The target was a bacterial hemerythrin-like domain-containing protein.

Target sequence: MAIVCWDGSLKIGVEAVDAQHRYLFEIINNMQGKLALGHASEALLDGLDSMRTYARYHFETEEGLLEEQGYPELRAHRQAHQEFLEALERLSGQAASPELAHQALGFLLSWLAGHIQAMDGRYAPFLAERGVR

Starting minibinder sequence: RSFEEELKEQAEKIVENNPDLFKRFLELKKSGKDSDEIYVRLMQEFPNDVIDVSIIIGVYGNQ

Predicted complex (target, then binder):
Amino acid sequence: MAIVCWDGSLKIGVEAVDAQHRYLFEIINNMQGKLALGHASEALLDGLDSMRTYARYHFETEEGLLEEQGYPELRAHRQAHQEFLEALERLSGQAASPELAHQALGFLLSWLAGHIQAMDGRYAPFLAERGVR
Amino acid sequence: RSFEEELKEQAEKIVENNPDLFKRFLELKKSGKDSDEIYVRLMQEFPNDVIDVSIIIGVYGNQ
């Protein structure tokens, strides 16, 4: 059964950021594994709790780097991060069910891969030019 | 715009772009399988489509 994994196509080129992106996908893969076992409430509750904590840490790391270097689109990037955190809160406020757990999994996978490719990929050359590894 | 609206929009695109998956979802649902059973079966038949499967079940599983 296929699992969505972080791979080299998502690499940003900043070691801390790439490691943190890998860990975000590990959280999602753990959710998927629990869902495959029929443990929907555990997958949802543990997955959202882990994601909320680690995503905030990751966003602070990323935004800090961008702020230090004067990235011109930092405000739009922060807004996207805030909308993600708000979505996590909305999911956490609903009663657990298998359908909600699958909705959360689909949202997390779609958002994370898309955000890394589009928005994080956009800042990658900016940081590389400034020697940020 | 809410993440629910975004997922609904994505689900509509999946129906358009991956119609075999959606047809299979409907067949499984009509046969009386619950969302956990549908997930397992769809992942067996569409092993590279975890995002599409999850979005379809999440958006349409209660309908």

All structures and effects on binding described here were computed rather than measured, and they may be mistaken.

The first variant changed the binder's glutamate 4 to aspartate and aspartate 36 to valine. Glu4, in helix 1, had formed a salt bridge with the target's Arg90, while Asp36, in helix 3, had rested against the target's Gly38 and Pro98. Predicted binding was weaker, and the variant could not be placed reliably on the target. Aspartate keeps the charge of glutamate with less reach, whereas valine removes a charge and branches close to the backbone. Either could have been responsible, and the starting design remained the baseline.

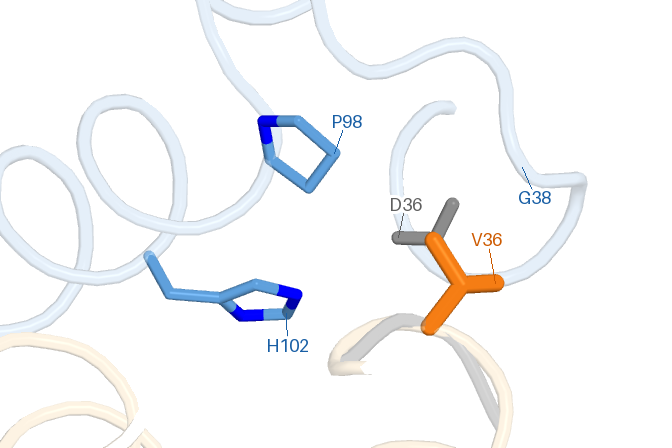
Aspartate 36 to valine, overlaid on the earlier design's pose, with the old side chain in gray, the new one in orange and the target's Gly38, Pro98 and His102 in blue. Throughout, dashed lines are the polar contacts of just the one model drawn; the text follows the consensus of the predictions, so the two can differ.

The second variant combined serine 2 to threonine with tyrosine 39 to glutamine. The binder's Ser2, in a loop, had only grazed the target's Arg90. Tyr39, in helix 3, had hydrogen bonded to the target's Gln32 and lain against Ala36 and His102. The pair was predicted to impair binding, and no dependable arrangement of the complex emerged. Glutamine can hydrogen bond but lacks a broad aromatic face, which made it the likelier cause, although this variant did not separate the substitutions.

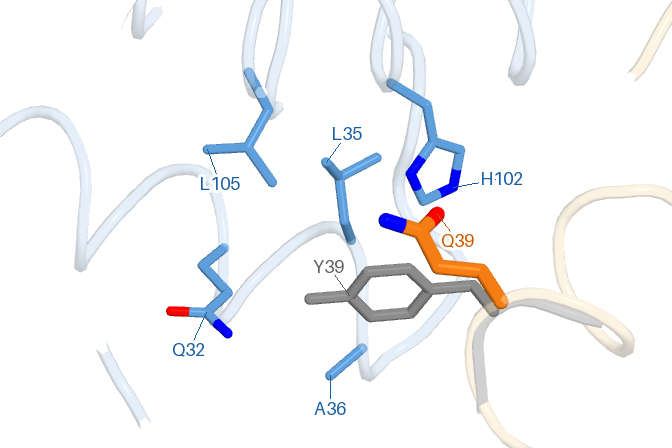
Tyrosine 39 to glutamine, overlaid on the earlier design's pose, with the target's Gln32, Leu35, Ala36, His102 and Leu105.

Glutamate 4 to valine was then paired with isoleucine 55 to alanine. These replaced the binder's salt-bridge partner for the target's Arg90 and a helix 4 side chain that had covered the target's Gly106. This variant was expected to be a weaker binder, and its position on the target was uncertain. Glycine leaves room on a helix surface that alanine may have been too small to fill, but valine's poor fit to helices could also have contributed.

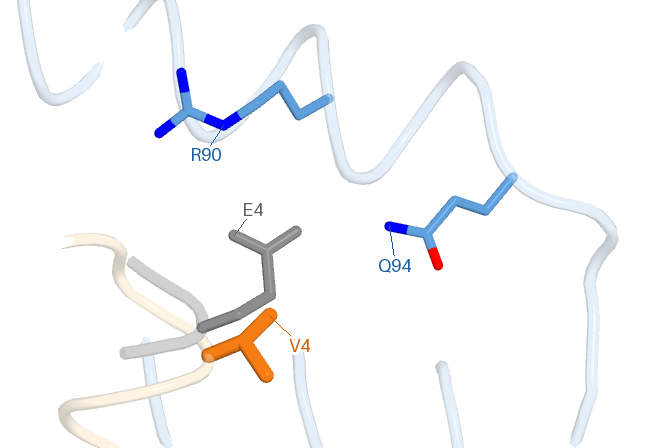
Glutamate 4 to valine, shown with the target's Arg90 and Gln94.

Changing isoleucine 55 to methionine altered the residue over the target's Gly106 in isolation. The score was essentially unchanged, and the baseline was retained. Met55 still covered Gly106. Elsewhere, the binder's Asp36 left the target's Pro98 and hydrogen bonded to His102, while the binder's Tyr39 reached the target's Leu105. A flexible nonpolar chain of similar size apparently served as well as a branched one.

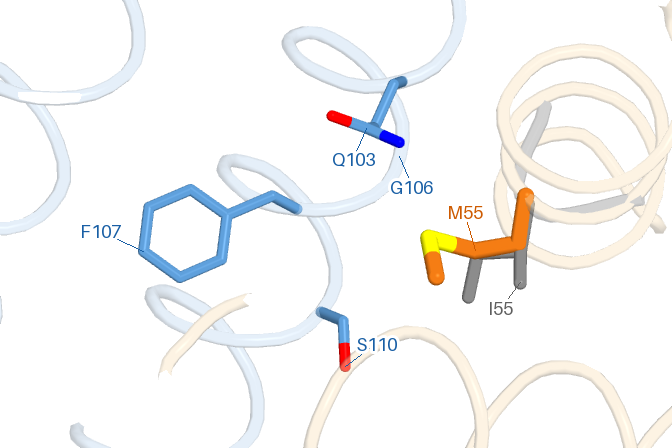
Isoleucine 55 to methionine, shown with the target's Gln103, Gly106, Phe107 and Ser110.

The next substitution, glutamate 4 to leucine, again replaced the binder's acidic partner for the target's Arg90. Predicted binding stayed about level, so leucine was not adopted. Leu4 merely brushed the target's Gln103. The binder lost contacts from Phe3 to Arg90, Ser35 to Glu99 and Tyr39 to Gln32, but Tyr39 gained the target's Leu35 and the binder's Gly58 formed a backbone hydrogen bond with Gln103. The salt bridge thus seemed dispensable in this setting, and its loss alone was unlikely to explain the earlier results at position 4.

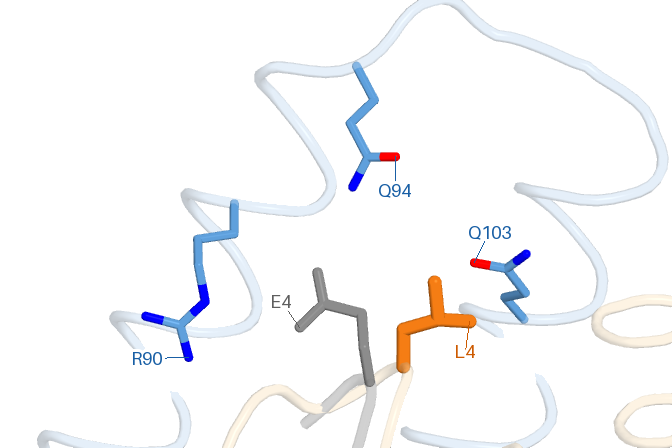
Glutamate 4 to leucine, shown with the target's Arg90, Gln94 and Gln103.

Another variant joined tyrosine 39 to aspartate with glycine 58 to lysine. The tyrosine had engaged the target's Gln32, Ala36 and His102, and the glycine, in helix 4, had sat just within reach of the target's Glu99, His102 and Gln103. The variant was inferior by the score and had no trustworthy binding geometry. A short, charged side chain may have been a poor replacement for the ring, or lysine may have crowded a place where the two backbones came close.

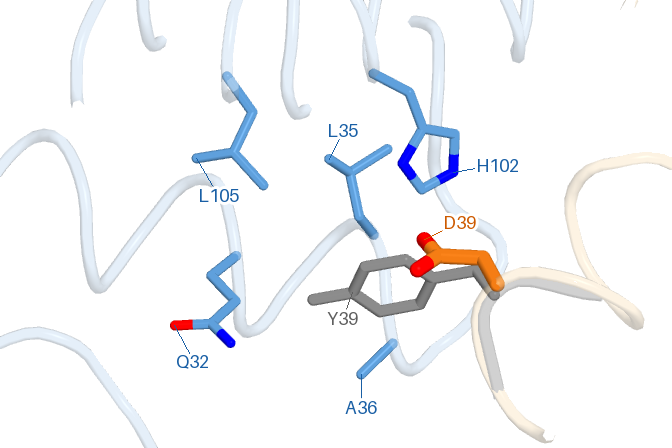
Tyrosine 39 to aspartate, overlaid on the earlier design's pose, with the target's Gln32, Leu35, Ala36, His102 and Leu105.

In helix 4, the binder residue that leaned on the target's His102 was changed next, isoleucine 57 to tyrosine. The substitution was predicted to impair binding, leaving the placement of the binder in doubt. The long, rigid ring possibly did not fit the space beside His102, though there were no reliable contacts to confirm this.

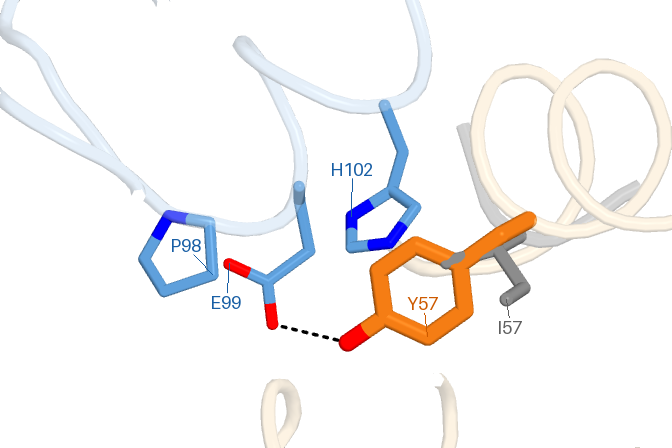
Isoleucine 57 to tyrosine, shown with the target's Pro98, Glu99 and His102.

With isoleucine 55 to lysine, the binder's contact with the target's Gly106 was varied once more. Predicted binding weakened, and no convincing complex was obtained. Since the similarly long and flexible methionine had been tolerated, charge was the probable difficulty. Burying an amino group against glycine would strip away its water without supplying an acidic partner.

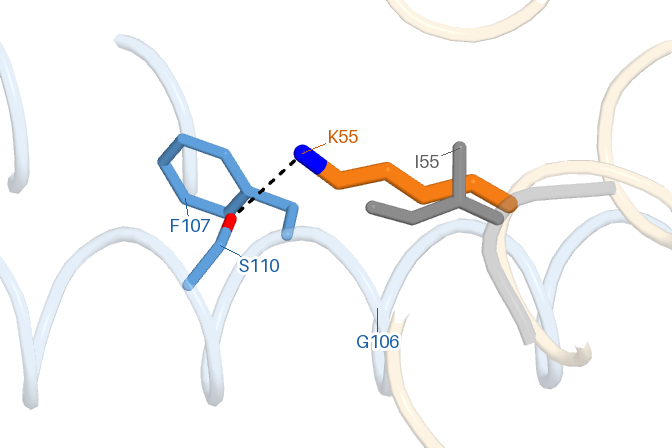
Isoleucine 55 to lysine, shown with the target's Gly106, Phe107 and Ser110.

One helical turn away, isoleucine 51 to histidine replaced a binder side chain that had lain against the target's Leu109. The modelled interface was about as good as before, and the baseline stood. His51 kept Leu109, reached Gly106 and hydrogen bonded to Ser110. The contacts from the binder's Tyr39 to Leu35 and Gly58 to Gln103 appeared again, while Ser35 no longer pressed on the target's Glu99 and Val50 left Leu109. The site evidently accepted a polar group, with gains and losses that may have cancelled.

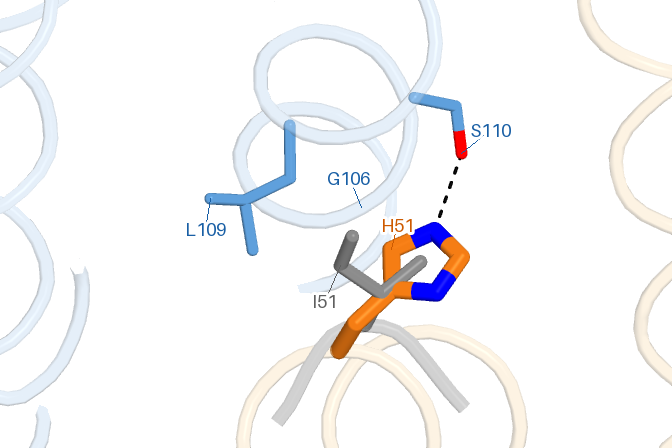
Isoleucine 51 to histidine, shown with the target's Gly106, Leu109 and Ser110.

The same binder position, beside the target's Leu109, was then changed from isoleucine 51 to arginine. Predicted binding was much stronger, and this variant became the baseline. Arg51 lay along the target's Leu109 and Ser110 and hydrogen bonded to the latter. The binder's Ser54 gained a hydrogen bond to His102, Tyr39 reached Leu35, and Val50 shifted from the target's Val4 to Ile3, although the binder's Ser35 again eased away from Glu99. Because histidine had also bonded to Ser110, that bond alone could not explain the gain. Arginine's long stem may have preserved nonpolar contact while carrying its charged tip toward solvent, letting helix 4 settle more favorably.

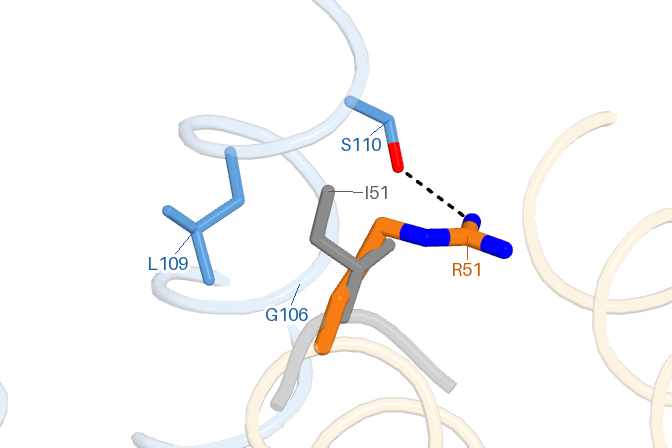
Isoleucine 51 to arginine, shown with the target's Gly106, Leu109 and Ser110.

On the Arg51 baseline, helix 1 was altered by changing phenylalanine 3 to valine. The ring had nestled among the target's Ala87, Arg90, Leu91 and Phe107. The modelled interface deteriorated sharply, and the variant was set aside. Val3 reached only Ala87 and Phe107, and the binder's Glu4 lost its salt bridge, though Val50 regained the target's Val4. With nothing added to make up the lost bulk, this largely nonpolar patch was probably left underfilled.

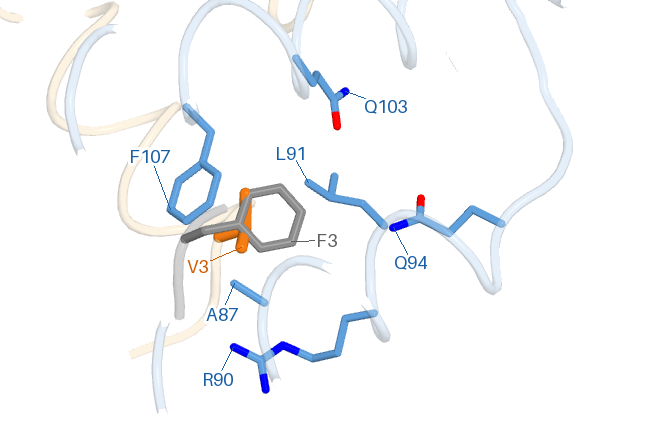
Phenylalanine 3 to valine, shown with the target's Ala87, Arg90, Leu91, Gln94, Gln103 and Phe107.

Serine 2 to threonine was next made alone, at the binder position that skimmed the target's Arg90. It made no appreciable difference to the score and was not kept. Thr2 remained just as peripheral. Although the baseline had since changed, this pointed to the loss of Tyr39 as the cause of the second variant's result.

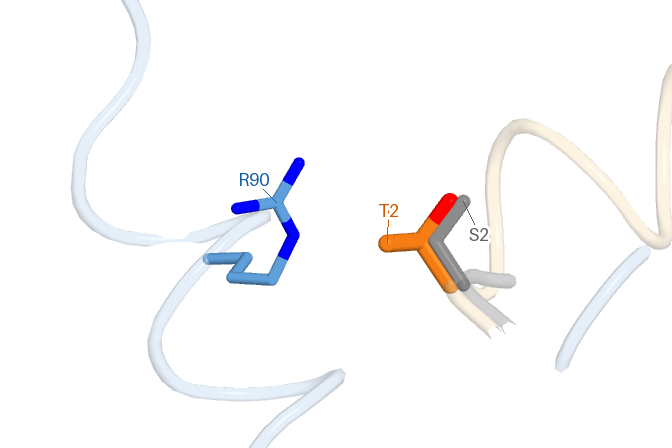
Serine 2 to threonine, shown with the target's Arg90.

The following variant combined phenylalanine 3 to valine with glutamate 6 to phenylalanine. The binder's Phe3 had contacted the target's Ala87, Arg90, Leu91 and Phe107, whereas Glu6, also in helix 1, had made no lasting contact. The result was expected to be a stronger binder, and both substitutions joined Arg51 in the baseline. Phe6 lay against the target's Phe107 and Ser110, and Val3 now touched all of the former ring's partners. The binder's Gln10 lost its hydrogen bond to Ser110, and Val50 left the target's Ile3. Comparison with the valine substitution alone credited the recovery to Phe6, which plausibly restored aromatic cover to the patch and reseated the helix. Whether valine itself helped was unknown, since Phe6 was not tested alongside Phe3.

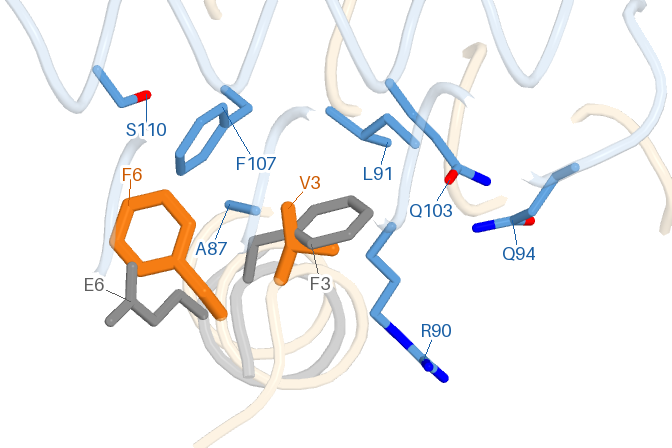
Phenylalanine 3 to valine and glutamate 6 to phenylalanine, shown with the target's Ala87, Arg90, Leu91, Gln94, Gln103, Phe107 and Ser110.

Leucine 7 to lysine was then introduced together with glycine 58 to serine. The binder's Leu7, in helix 1, had rested on the target's Gln103 and Phe107, and the backbone of Gly58 had hydrogen bonded to Gln103. The variant was far inferior by the score, with no credible placement on the target. Lysine may have brought charge into the nonpolar cluster around Phe107, or even serine's small side chain may have obstructed the close backbone approach. The two effects could not be distinguished.

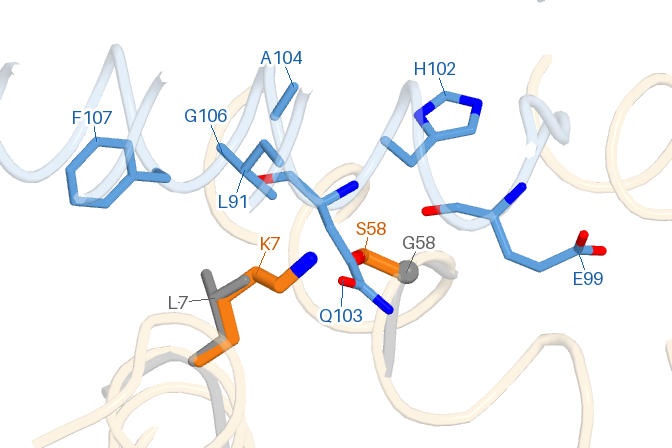
Leucine 7 to lysine and glycine 58 to serine, overlaid on the earlier design's pose, with the target's Leu91, Glu99, His102, Gln103, Ala104, Gly106 and Phe107.

A single substitution, leucine 7 to valine, shortened that same binder side chain facing the target's Gln103 and Phe107. Predicted binding was little changed, and leucine was retained. Val7 kept both partners, although the binder's Val3 drew away from the target's Arg90, and Glu4 lost its salt bridge and a hydrogen bond to the target's Gln94. Nonpolar character appeared to matter more here than exact size.

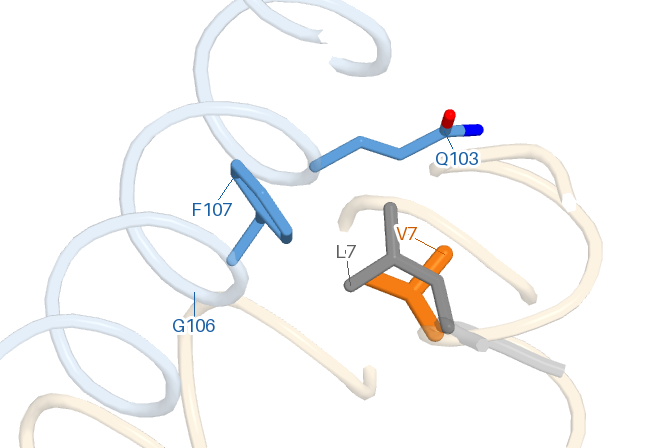
Leucine 7 to valine, shown with the target's Gln103, Gly106 and Phe107.

Tyrosine 39 to phenylalanine was combined with valine 50 to leucine. The binder's Tyr39 had hydrogen bonded to the target's Gln32 and contacted Leu35, Ala36 and His102, while Val50, in helix 4, had touched the target's Val4. The modelled interface neither improved nor deteriorated noticeably, so the baseline was kept. Phe39 preserved the ring contacts without the hydrogen bond, and Leu50 reached the target's Gln32 and Leu109 as well as Val4. Together with the glutamine and aspartate variants, this suggested that the ring mattered more than its hydroxyl, although leucine could have masked a small loss.

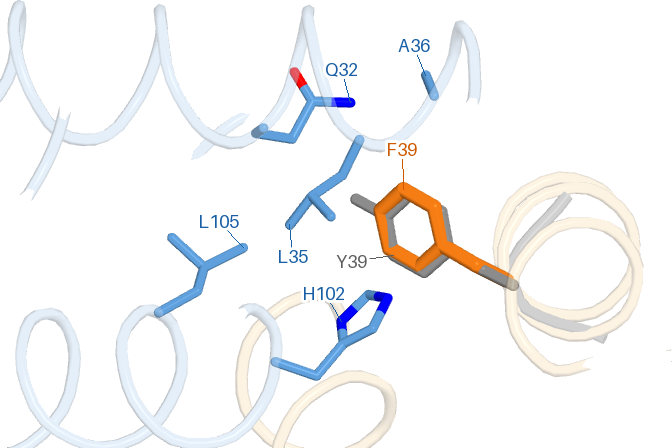
Tyrosine 39 to phenylalanine, shown with the target's Gln32, Leu35, Ala36, His102 and Leu105.

The best design overall carried phenylalanine 3 to valine, glutamate 6 to phenylalanine and isoleucine 51 to arginine. It was far superior to the starting design by the score, and its interface was predicted with confidence.

Final sequence: RSVEEFLKEQAEKIVENNPDLFKRFLELKKSGKDSDEIYVRLMQEFPNDVRDVSIIIGVYGNQ

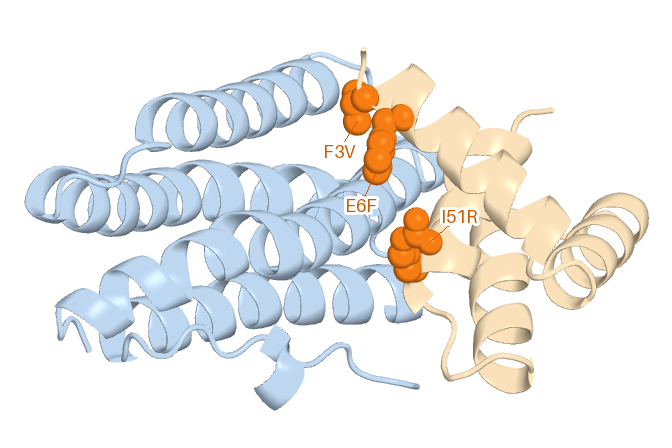
The whole final complex, with the target in pale blue, the binder in pale orange and the side chains that differ from the start as orange spheres.

Taken together, the predictions favored a binder that covered the target's helical face from His102 to Ser110, along with the neighboring patch at Ala87 and Leu91. In binder helix 1, they favored an aromatic ring against the target's Phe107, from position 3 or 6, supported by a nonpolar residue at 7. In helix 3, they favored an aromatic residue at 39 against the target's Leu35, Ala36 and His102. In helix 4, the preferred residues were arginine at 51 over the target's Leu109 and Ser110, isoleucine or methionine at 55 over Gly106, and isoleucine at 57 beside His102. Binder position 2 and the salt bridge from position 4 appeared to matter less.

The predictions argued against lysine at binder position 55, tyrosine at 57, and shrinking position 3 without a compensating ring nearby. More tentatively, because the evidence came from paired substitutions, they also argued against polar replacements for the ring at 39, alanine at 55, charge at 7, and any side chain at 58, where glycine allowed the backbone to approach the target's Gln103.